# A minibinder at the surface of a Clostridium tRNA methyltransferase

The target is tRNA (Cmo5U34)-methyltransferase from Clostridium.

Target sequence: MDSENFMNNKYDKCINEWNDIFSKEVPNAPTKSTSGNEVFDKGIKWICTGTKKIIDFGCGNGTALFLCAINGTQYNIGIDLSEKGIESAKKRAEQMLKGEFHFVQGSIDILKNIDDSYVDAVILSNIIDNLYPDDTEVLINEVEHWCSENGKHCLKKVMQ

Starting binder: MKSFKEIVKELFELLEKSDKNNLPIFIFLRYDKEKKLFKVFLVADGFSAEFQFPKEDKEDLIEFLRLVKKAVSSNEGKEAFKKLFEKIKKQN

The two are predicted to dock like this:
């Protein structure tokens, strides 16, 4: 309780704002391979090229990962601080015809428990706008480790 | 391979072409293990661009992401970034 309150204080305003947004939505999964925003769709195409295993840190309600799965990603992991975002993402994932999804409510600390080398690519959605400099360095170091040779082993642990 | 100064200049020029406000920037990051290269794809209203950072230049990547955040957070951030660009231009 106390340590989570301490860490949540850095991001509490952001969490409250996104929880409010996600609590008001109807959780419908996308059925199209595009979002309707041509510039965002370029990013989705870019990250999905040659990518089977992807993590979205700051995934919100999972929209980017669902688009990735429609565009060919097989293993899709989402992490977000917003409880309501993750709740919505799990409901939307039940509607998806393609892809395996694992959504976890968590902070930067959860990244330290993830073994190296289980993902091919990382999405940083809108998280970078709110990330403190020290947390940015941690994230970049983890991204380097996540793309190493041991990914097969690490993916099984996360998905269990 | 572009220097960090060239990367900052390119970011500034791209942001100048976007005459819209502080709309969200989407940031896509991957690490190419074989080339030992971080690749960043920035997506915002009116532009998209890829930037590359060798593994040994992680500090430049961290600073680049800080500059992107500063530039998109407010009009004050955009003005501070313009001042940095003018300083770089004078040094060249």
């Amino acid at each position: 309780m106390d340590s989570e309150n301490f860490m949540n204080n850095k991001y509490d305003k952001c969490i409250n704002e996104w929880n409010d947004i996600f609590s008001k939505e109807v959780p419908n999964a996308p059925t199209k391979s595009t979002s309707g925003n041509e510039v965002f769709d370029k990013g989705i195409k870019w990250i999905c090229t040659g990518t089977k295993k992807i993590i979205d840190f700051g995934c919100g309600n999972g929209t980017a990962l669902f688009l990735c799965a429609i565009n060919g990603t097989q293993y899709n992991i989402g992490i977000d601080l917003s409880e309501k975002g993750i709740e919505s993402a799990k409901k939307r994932a039940e509607q998806m015809l393609k892809g395996e999804f694992h959504f976890v409510q968590g902070s930067i600390d959860i990244l330290k428990n993830i073994d190296d080398s289980y993902v091919d690519a990382v999405i940083l959605s809108n998280i970078i706008d709110n990330l403190y400099p020290d947390d940015t360095e941690v994230l970049i170091n983890e991204v380097e480790h996540w793309c190493s040779e041991n990914g097969k082993h690490c993916l099984k642990k996360v998905m269990q | 391979m572009k220097s960090f100064k060239e990367i900052v200049k390119e970011l500034f020029e791209l942001l100048e072409k976007s005459d819209k406000n502080n709309l969200p920037i989407f940031i896509f990051l991957r690490y190419d293990k074989e080339k030992k290269l971080f690749k960043v794809f920035l997506v915002a209203d009116g532009f998209s661009a890829e930037f590359q950072f060798p593994k040994e230049d992680k500090e430049d990547l961290i600073e680049f992401l800080r500059l992107v955040k500063k530039a998109v957070s407010s009009n004050e951030g955009k003005e501070a970034f313009k001042k940095l660009f003018e300083k770089i231009k004078k040094q060249n």

All structures and binding outcomes described here are predicted by computation, and none is measured.

## The first strand and the second helix

In round 1, the binder bearing L29Q and R30N is predicted to underperform the starting design, which remains the incumbent. Gln29 keeps the first strand's backbone hydrogen bond to target Val122 but loses contact with Val143. Asn30 still meets target Trp46 and Ala121, without arginine's hydrogen bonds to Ile47, Thr49 and Thr51. Either loss could be responsible.

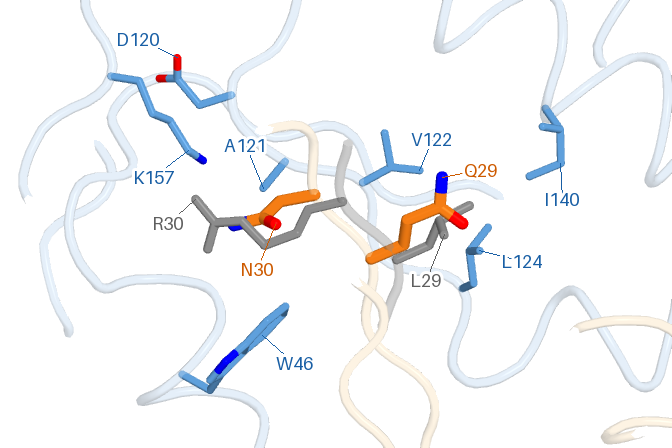
R30N and L29Q near target Trp46, Ala121 and Val122, with old side chains gray, new ones orange and target residues blue. Only one of the repeated predictions is pictured each time, with dashes for its possible hydrogen bonds; some don't hold up in repeat predictions, and the text doesn't count them.

Round 2 tries V40F and R66Q, and binding would probably improve if they were made. In the second helix, Arg66 has no stable partner, whereas Gln66 lies against target Pro133 and Thr136 and hydrogen-bonds to the proline's backbone. Binder position 40 only grazes target Trp46 either way, so glutamine offers the more visible, though unproven, explanation. Both edits are carried forward.

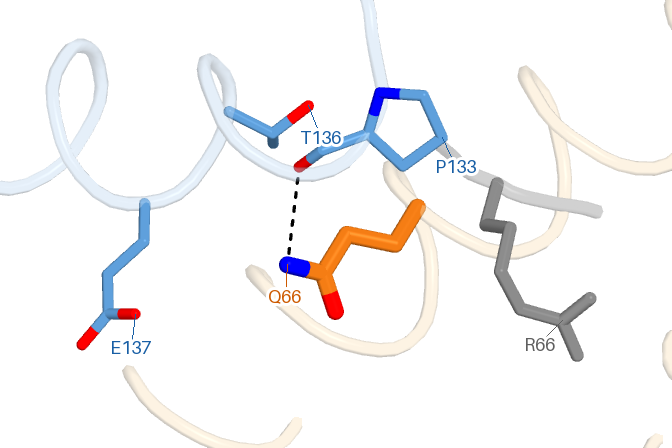
R66Q beside target Pro133, Thr136 and Glu137.

In round 3, I27V, L29Q and K58T probably leave the binder holding the target less tightly than the incumbent does. Val27 shifts its backbone pairing from target Leu124 to Ser125, and Gln29 again loses target Val143. The short Thr58 gives up lysine's salt bridge to target Glu144 and its hydrogen bond to Asn141.

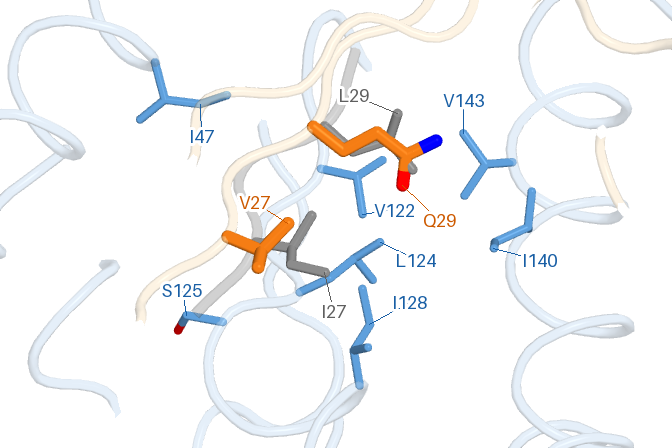
L29Q and I27V with target Val122, Leu124, Ser125 and Val143.

Round 4 introduces R30A and F47Q, and the predicted effect is strongly unfavorable. Ala30 retains target Trp46 but loses Ala121 and all of arginine's hydrogen bonds. Binder Phe47 only skims target Val39 to begin with, which suggests that shortening position 30 is the greater cost.

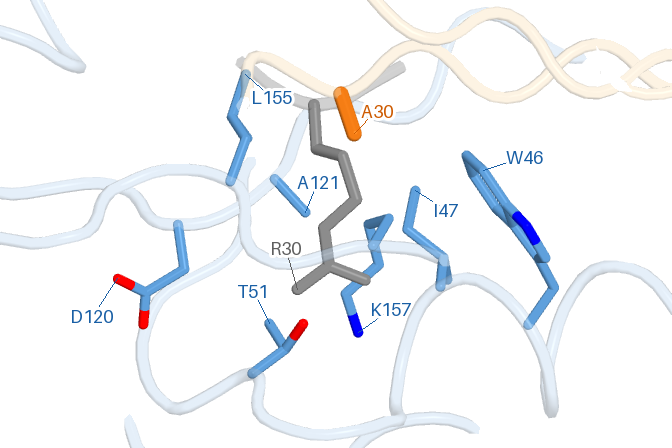
R30A with target Trp46, Ile47, Thr51 and Ala121.

Should F28L and K33P be made, as in round 5, recognition is expected to deteriorate. Binder Phe28 spans a largely hydrophobic patch of target Phe40, Gly43, Ile44, Trp46, Ile47 and Ile123. Leucine no longer reaches Phe40 or Ile44 and may be too small for the patch. Pro33 also trades target Cys147 for Ser148, so this round cannot settle the cause.

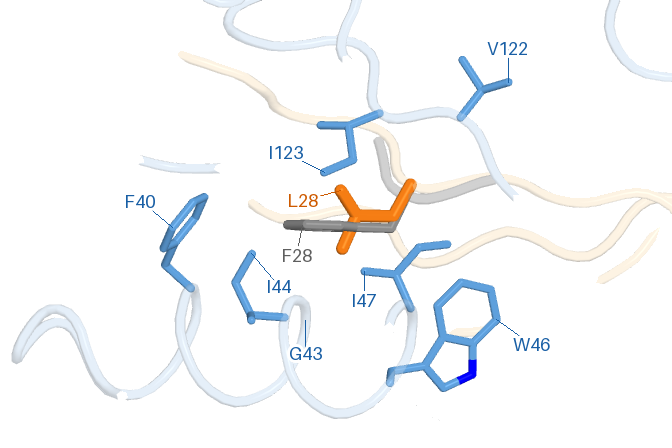
F28L among target Phe40, Gly43, Ile44, Trp46, Ile47 and Ile123.

In round 6, the binder bearing F26N and R30G is predicted to underperform the incumbent. Asn26 exchanges the ring's contacts with target Phe40, Ser125 and Asn126 for a hydrogen bond to the Asn126 backbone. Gly30 loses arginine's packing and hydrogen bonds, and its flexibility may also loosen the strand.

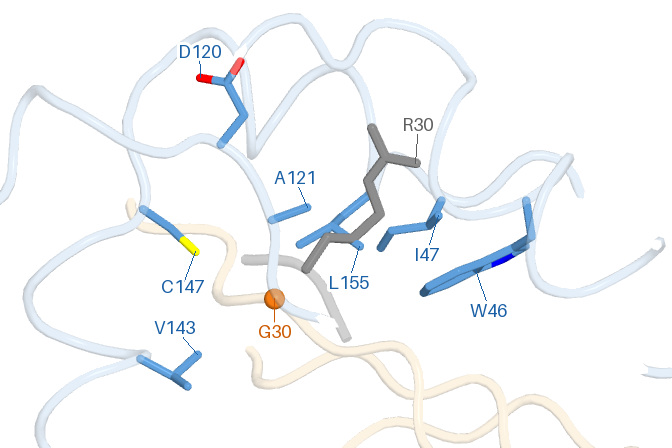
R30G with target Trp46, Ala121, Val143 and Leu155.

## The second and third strands

If round 7's K39H and E50K were made, binding would be expected to suffer. His39 rests on target Trp46 as lysine does, but Lys50 scarcely reaches that ring and loses glutamate's hydrogen bond to it. A plausible reason is that the indole NH needs an acceptor, which a lysine side chain cannot supply.

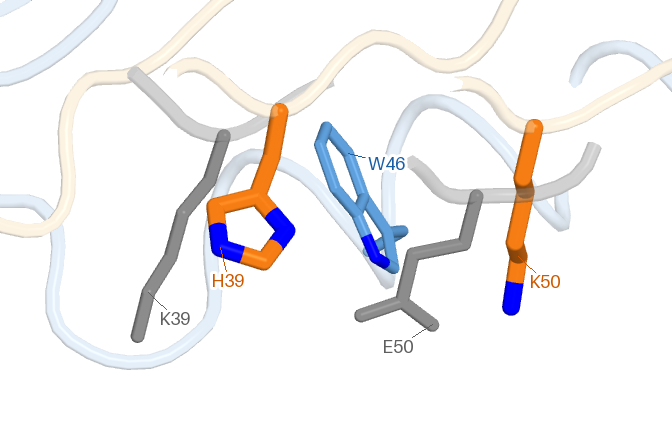
K39H and E50K around target Trp46.

Round 8 combines K20P, F38E and E50D, with a strongly unfavorable computed effect. Glu38 loses phenylalanine's contact with target Ile140 and puts a negative charge beside target Glu144, which probably repels it. Asp50 keeps glutamate's charge but loses the hydrogen bond to target Trp46, perhaps for lack of reach. Binder position 20 makes no lasting contact in either form, and the whole binder shifts on the target.

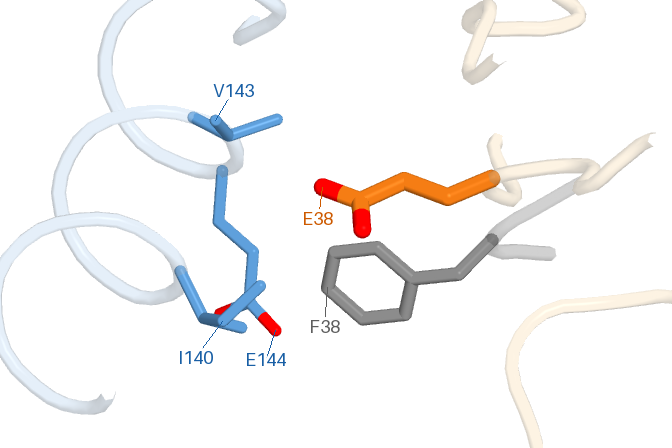
F38E beside target Ile140, Val143 and Glu144.

## Around target Pro133

In round 9, F26N and K69I are predicted to leave the binder holding the target more tightly. Lys69 hydrogen-bonds to the backbone of target Ile127, Ile128 and Leu131. Isoleucine gives up those bonds and nestles among target Ile127, Leu131 and Pro133, a nonpolar setting that may suit it better than a charge. Asn26 again bonds to the backbone of target Asn126, this time keeping contact with Phe40. Both edits are carried forward, and the presence of F26N here points to R30G as the likelier liability in round 6.

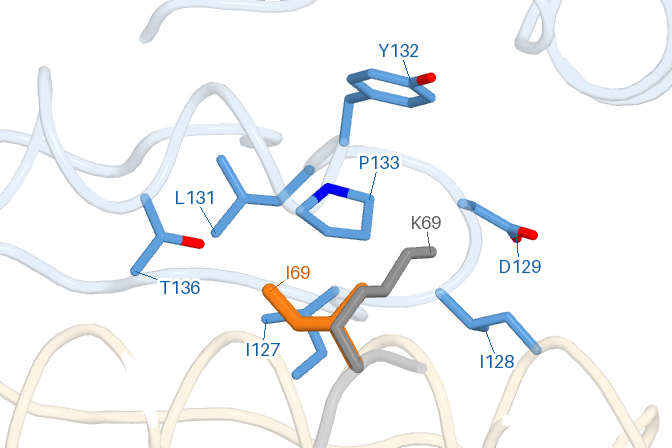
K69I among target Ile127, Ile128, Leu131 and Pro133.

Should round 10's F40R, E50Q and Q66R be made, recognition is expected to deteriorate sharply. Arg66 leaves target Pro133 and Thr136 for Ile140 and a salt bridge with Glu137. The binder shifts, its Ile25 loses backbone pairing with target Asn126 and Ile127, and Gln50 loses the hydrogen bond to target Trp46. Arg40 stays at the fringe of that ring. The new salt bridge apparently cannot offset the losses.

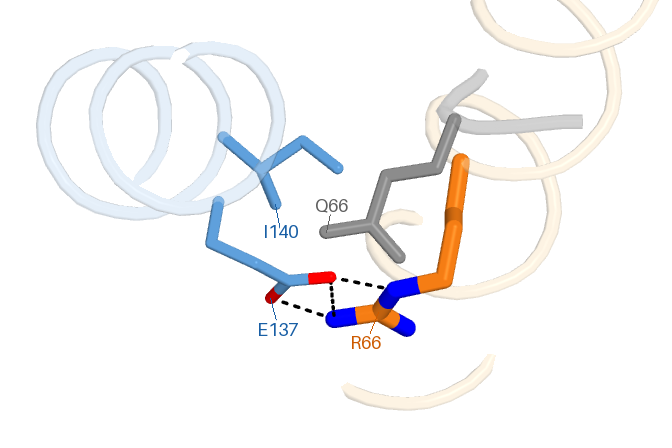
Q66R near target Glu137 and Ile140, with the old binder laid onto the new pose.

## Around target Leu124, Trp46 and Ile140

In round 11, the binder bearing I27D and D45E is predicted to fall far behind the incumbent. The contacts do not explain this: Asp27 keeps both backbone pairing and contact with target Leu124, and Glu45 loses only a faint touch on target Val39. The cost may lie in stripping water from a carboxylate beside a leucine.

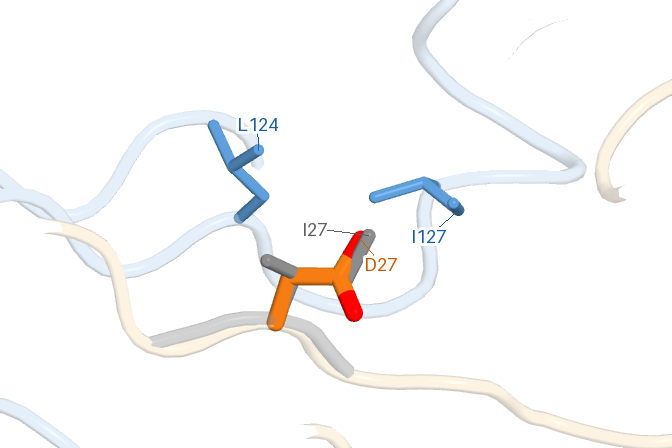
I27D beside target Leu124 and Ile127.

If round 12's P24S, I27L and R30F were made, binding would be expected to improve. Phe30 lies against target Trp46 and Ala121 without arginine's hydrogen bonds. Set beside the asparagine, alanine and glycine variants, this suggests that a large packing surface matters more here than those bonds.

Leu27 preserves the pairing with target Leu124, and Ser24 remains marginal to target Asn126. Nearby, binder Ile25 gains target Ile128 and binder Leu29 gains target Val122 and Leu124, while Asn26 loses target Phe40. No single edit can take the credit, and all three are carried forward.

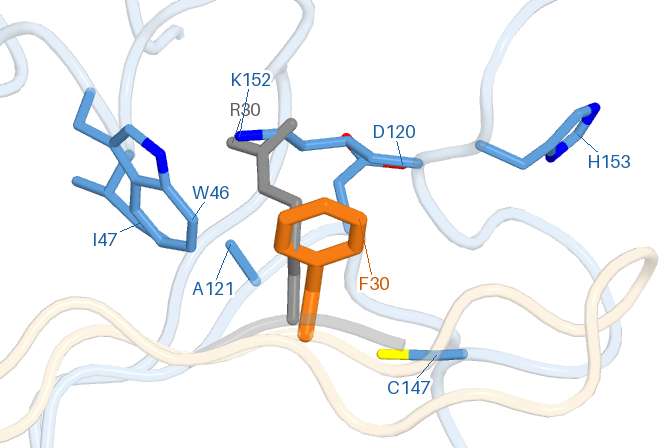
R30F with target Trp46, Ile47 and Ala121.

In round 13, D45E and L65I probably leave the binder holding the target about as tightly. Ile65 covers target Thr136 and Ile140 as its isomer leucine does, and Glu45 has no stable partner. That D45E is tolerated here implicates I27D in round 11.

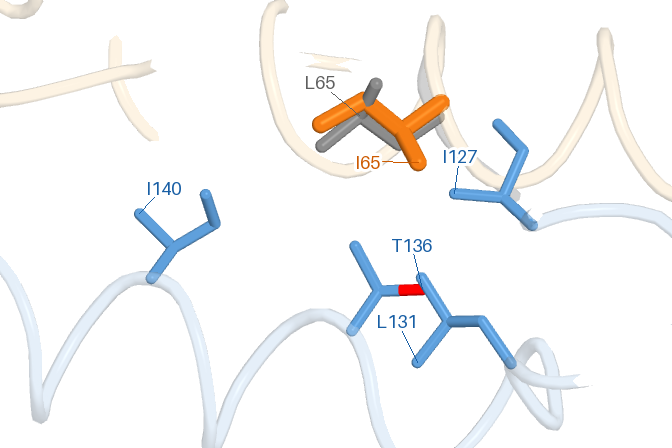
L65I beside target Thr136 and Ile140.

## The rim of the interface and the Trp46 face

Round 14 introduces D32E, E34L and K70N, and the predicted effect is roughly neutral. Glu32 reaches target His153, Leu34 brushes His153 and Lys157, and Asn70 keeps lysine's contact with target Pro133. Binder Ile62 loses target Thr136. These exchanges seem to add up to little, and the incumbent stays.

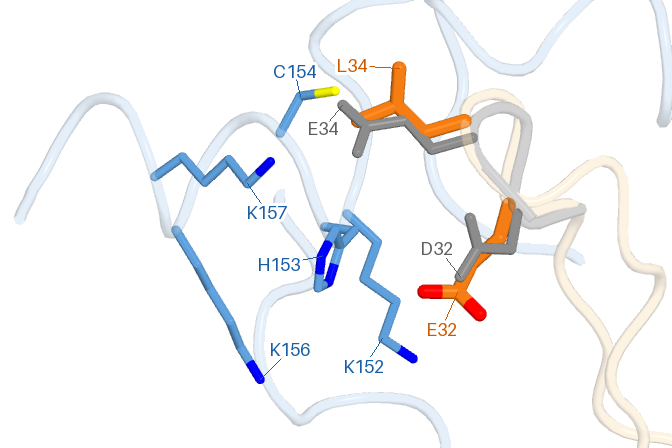
E34L and D32E near target His153 and Lys157.

Should round 15's N26H and F30Y be made, recognition is expected to continue essentially unaltered. His26 keeps the hydrogen bond to target Asn126 and adds packing there and at Phe40 and Ser125. Tyr30 preserves the aromatic contacts and also reaches target Lys152. The extra contacts bring no clear predicted gain, and neither edit is kept.

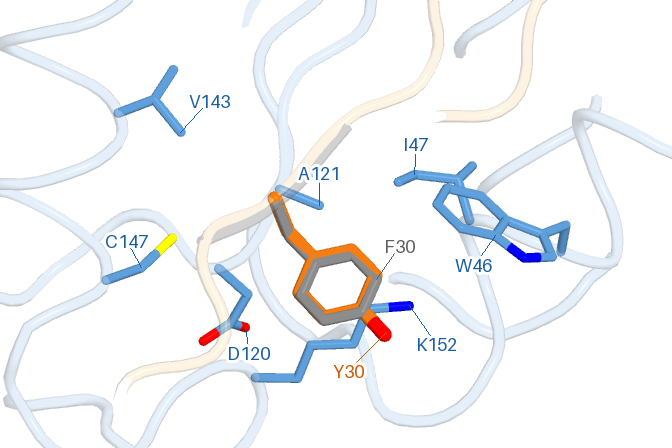
F30Y with target Trp46, Ala121 and Lys152.

In round 16, the binder bearing K39F and V68D is predicted to underperform the incumbent by a wide margin. Phe39 meets target Trp46 as lysine does. Asp68 hardly contacts the target, but its neighbor Ile69 loses target Leu131 and Pro133. Aspartate, charged and a poor helix former, may disturb this part of the binder, although K39F cannot be excluded.

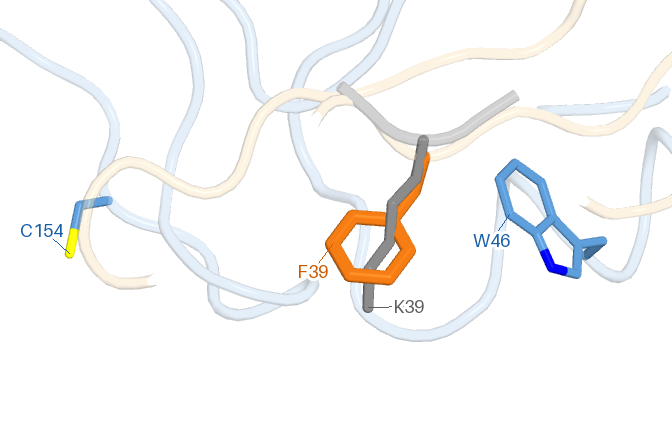
K39F near target Trp46 and Cys154.

If round 17's K33P and A49E were made, predicted binding would be largely untouched. Pro33 stays against target Ser148 while losing the hydrogen bond to its backbone, and position 49 remains without a firm contact. Neither edit is kept, but the tolerance of proline suggests that F28L is the costly edit in round 5.

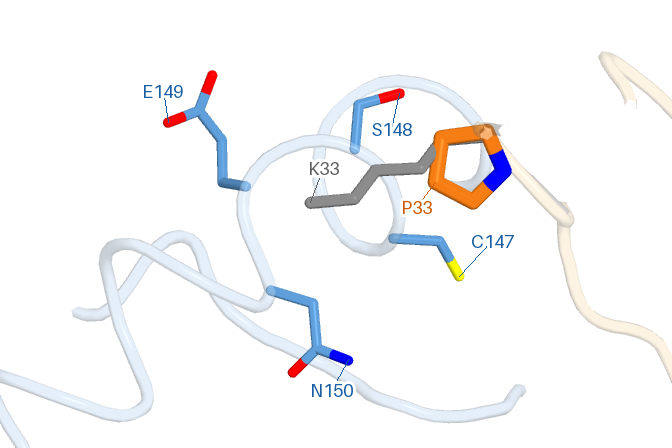
K33P beside target Cys147, Ser148 and Glu149.

## The interface as a whole

The best design is the one from round 12, which carries P24S, F26N, I27L, R30F, V40F, R66Q and K69I. It is predicted to bind far better than the starting design, and its interface is modelled with confidence.

Final binder: MKSFKEIVKELFELLEKSDKNNLSINLFLFYDKEKKLFKFFLVADGFSAEFQFPKEDKEDLIEFLQLVIKAVSSNEGKEAFKKLFEKIKKQN

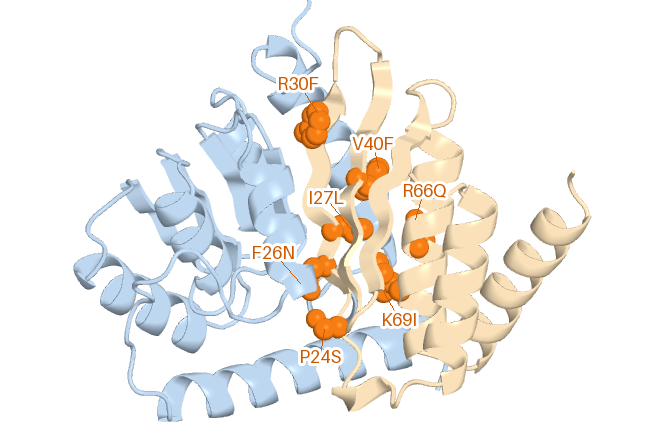
The final complex, with the target pale blue, the binder pale orange and side chains that differ from the start as orange spheres.

The predictions favor a binder strand whose positions 25, 27 and 29 pair with the target backbone between Val122 and Ile127 and carry aliphatic side chains. On the strand's other face, they favor phenylalanine at 28 and a large residue at 30, where phenylalanine and tyrosine both serve. Target Trp46 appears best met by these rings together with a hydrogen bond from binder Glu50. Near target Ile140 and Glu144, the favored designs keep binder Phe38, an aliphatic residue at 65 and the salt bridge from Lys58. Near target Pro133, they have Gln66 for a hydrogen bond and Ile69 for nonpolar packing.

Because the edits come in groups, these preferences for single positions are inferences. With that caution, the predictions disfavor acidic residues at binder positions 27, 38 and 68, a polar residue at 29, smaller side chains at 28 and 30, and replacements at 50 that give up the hydrogen bond to target Trp46.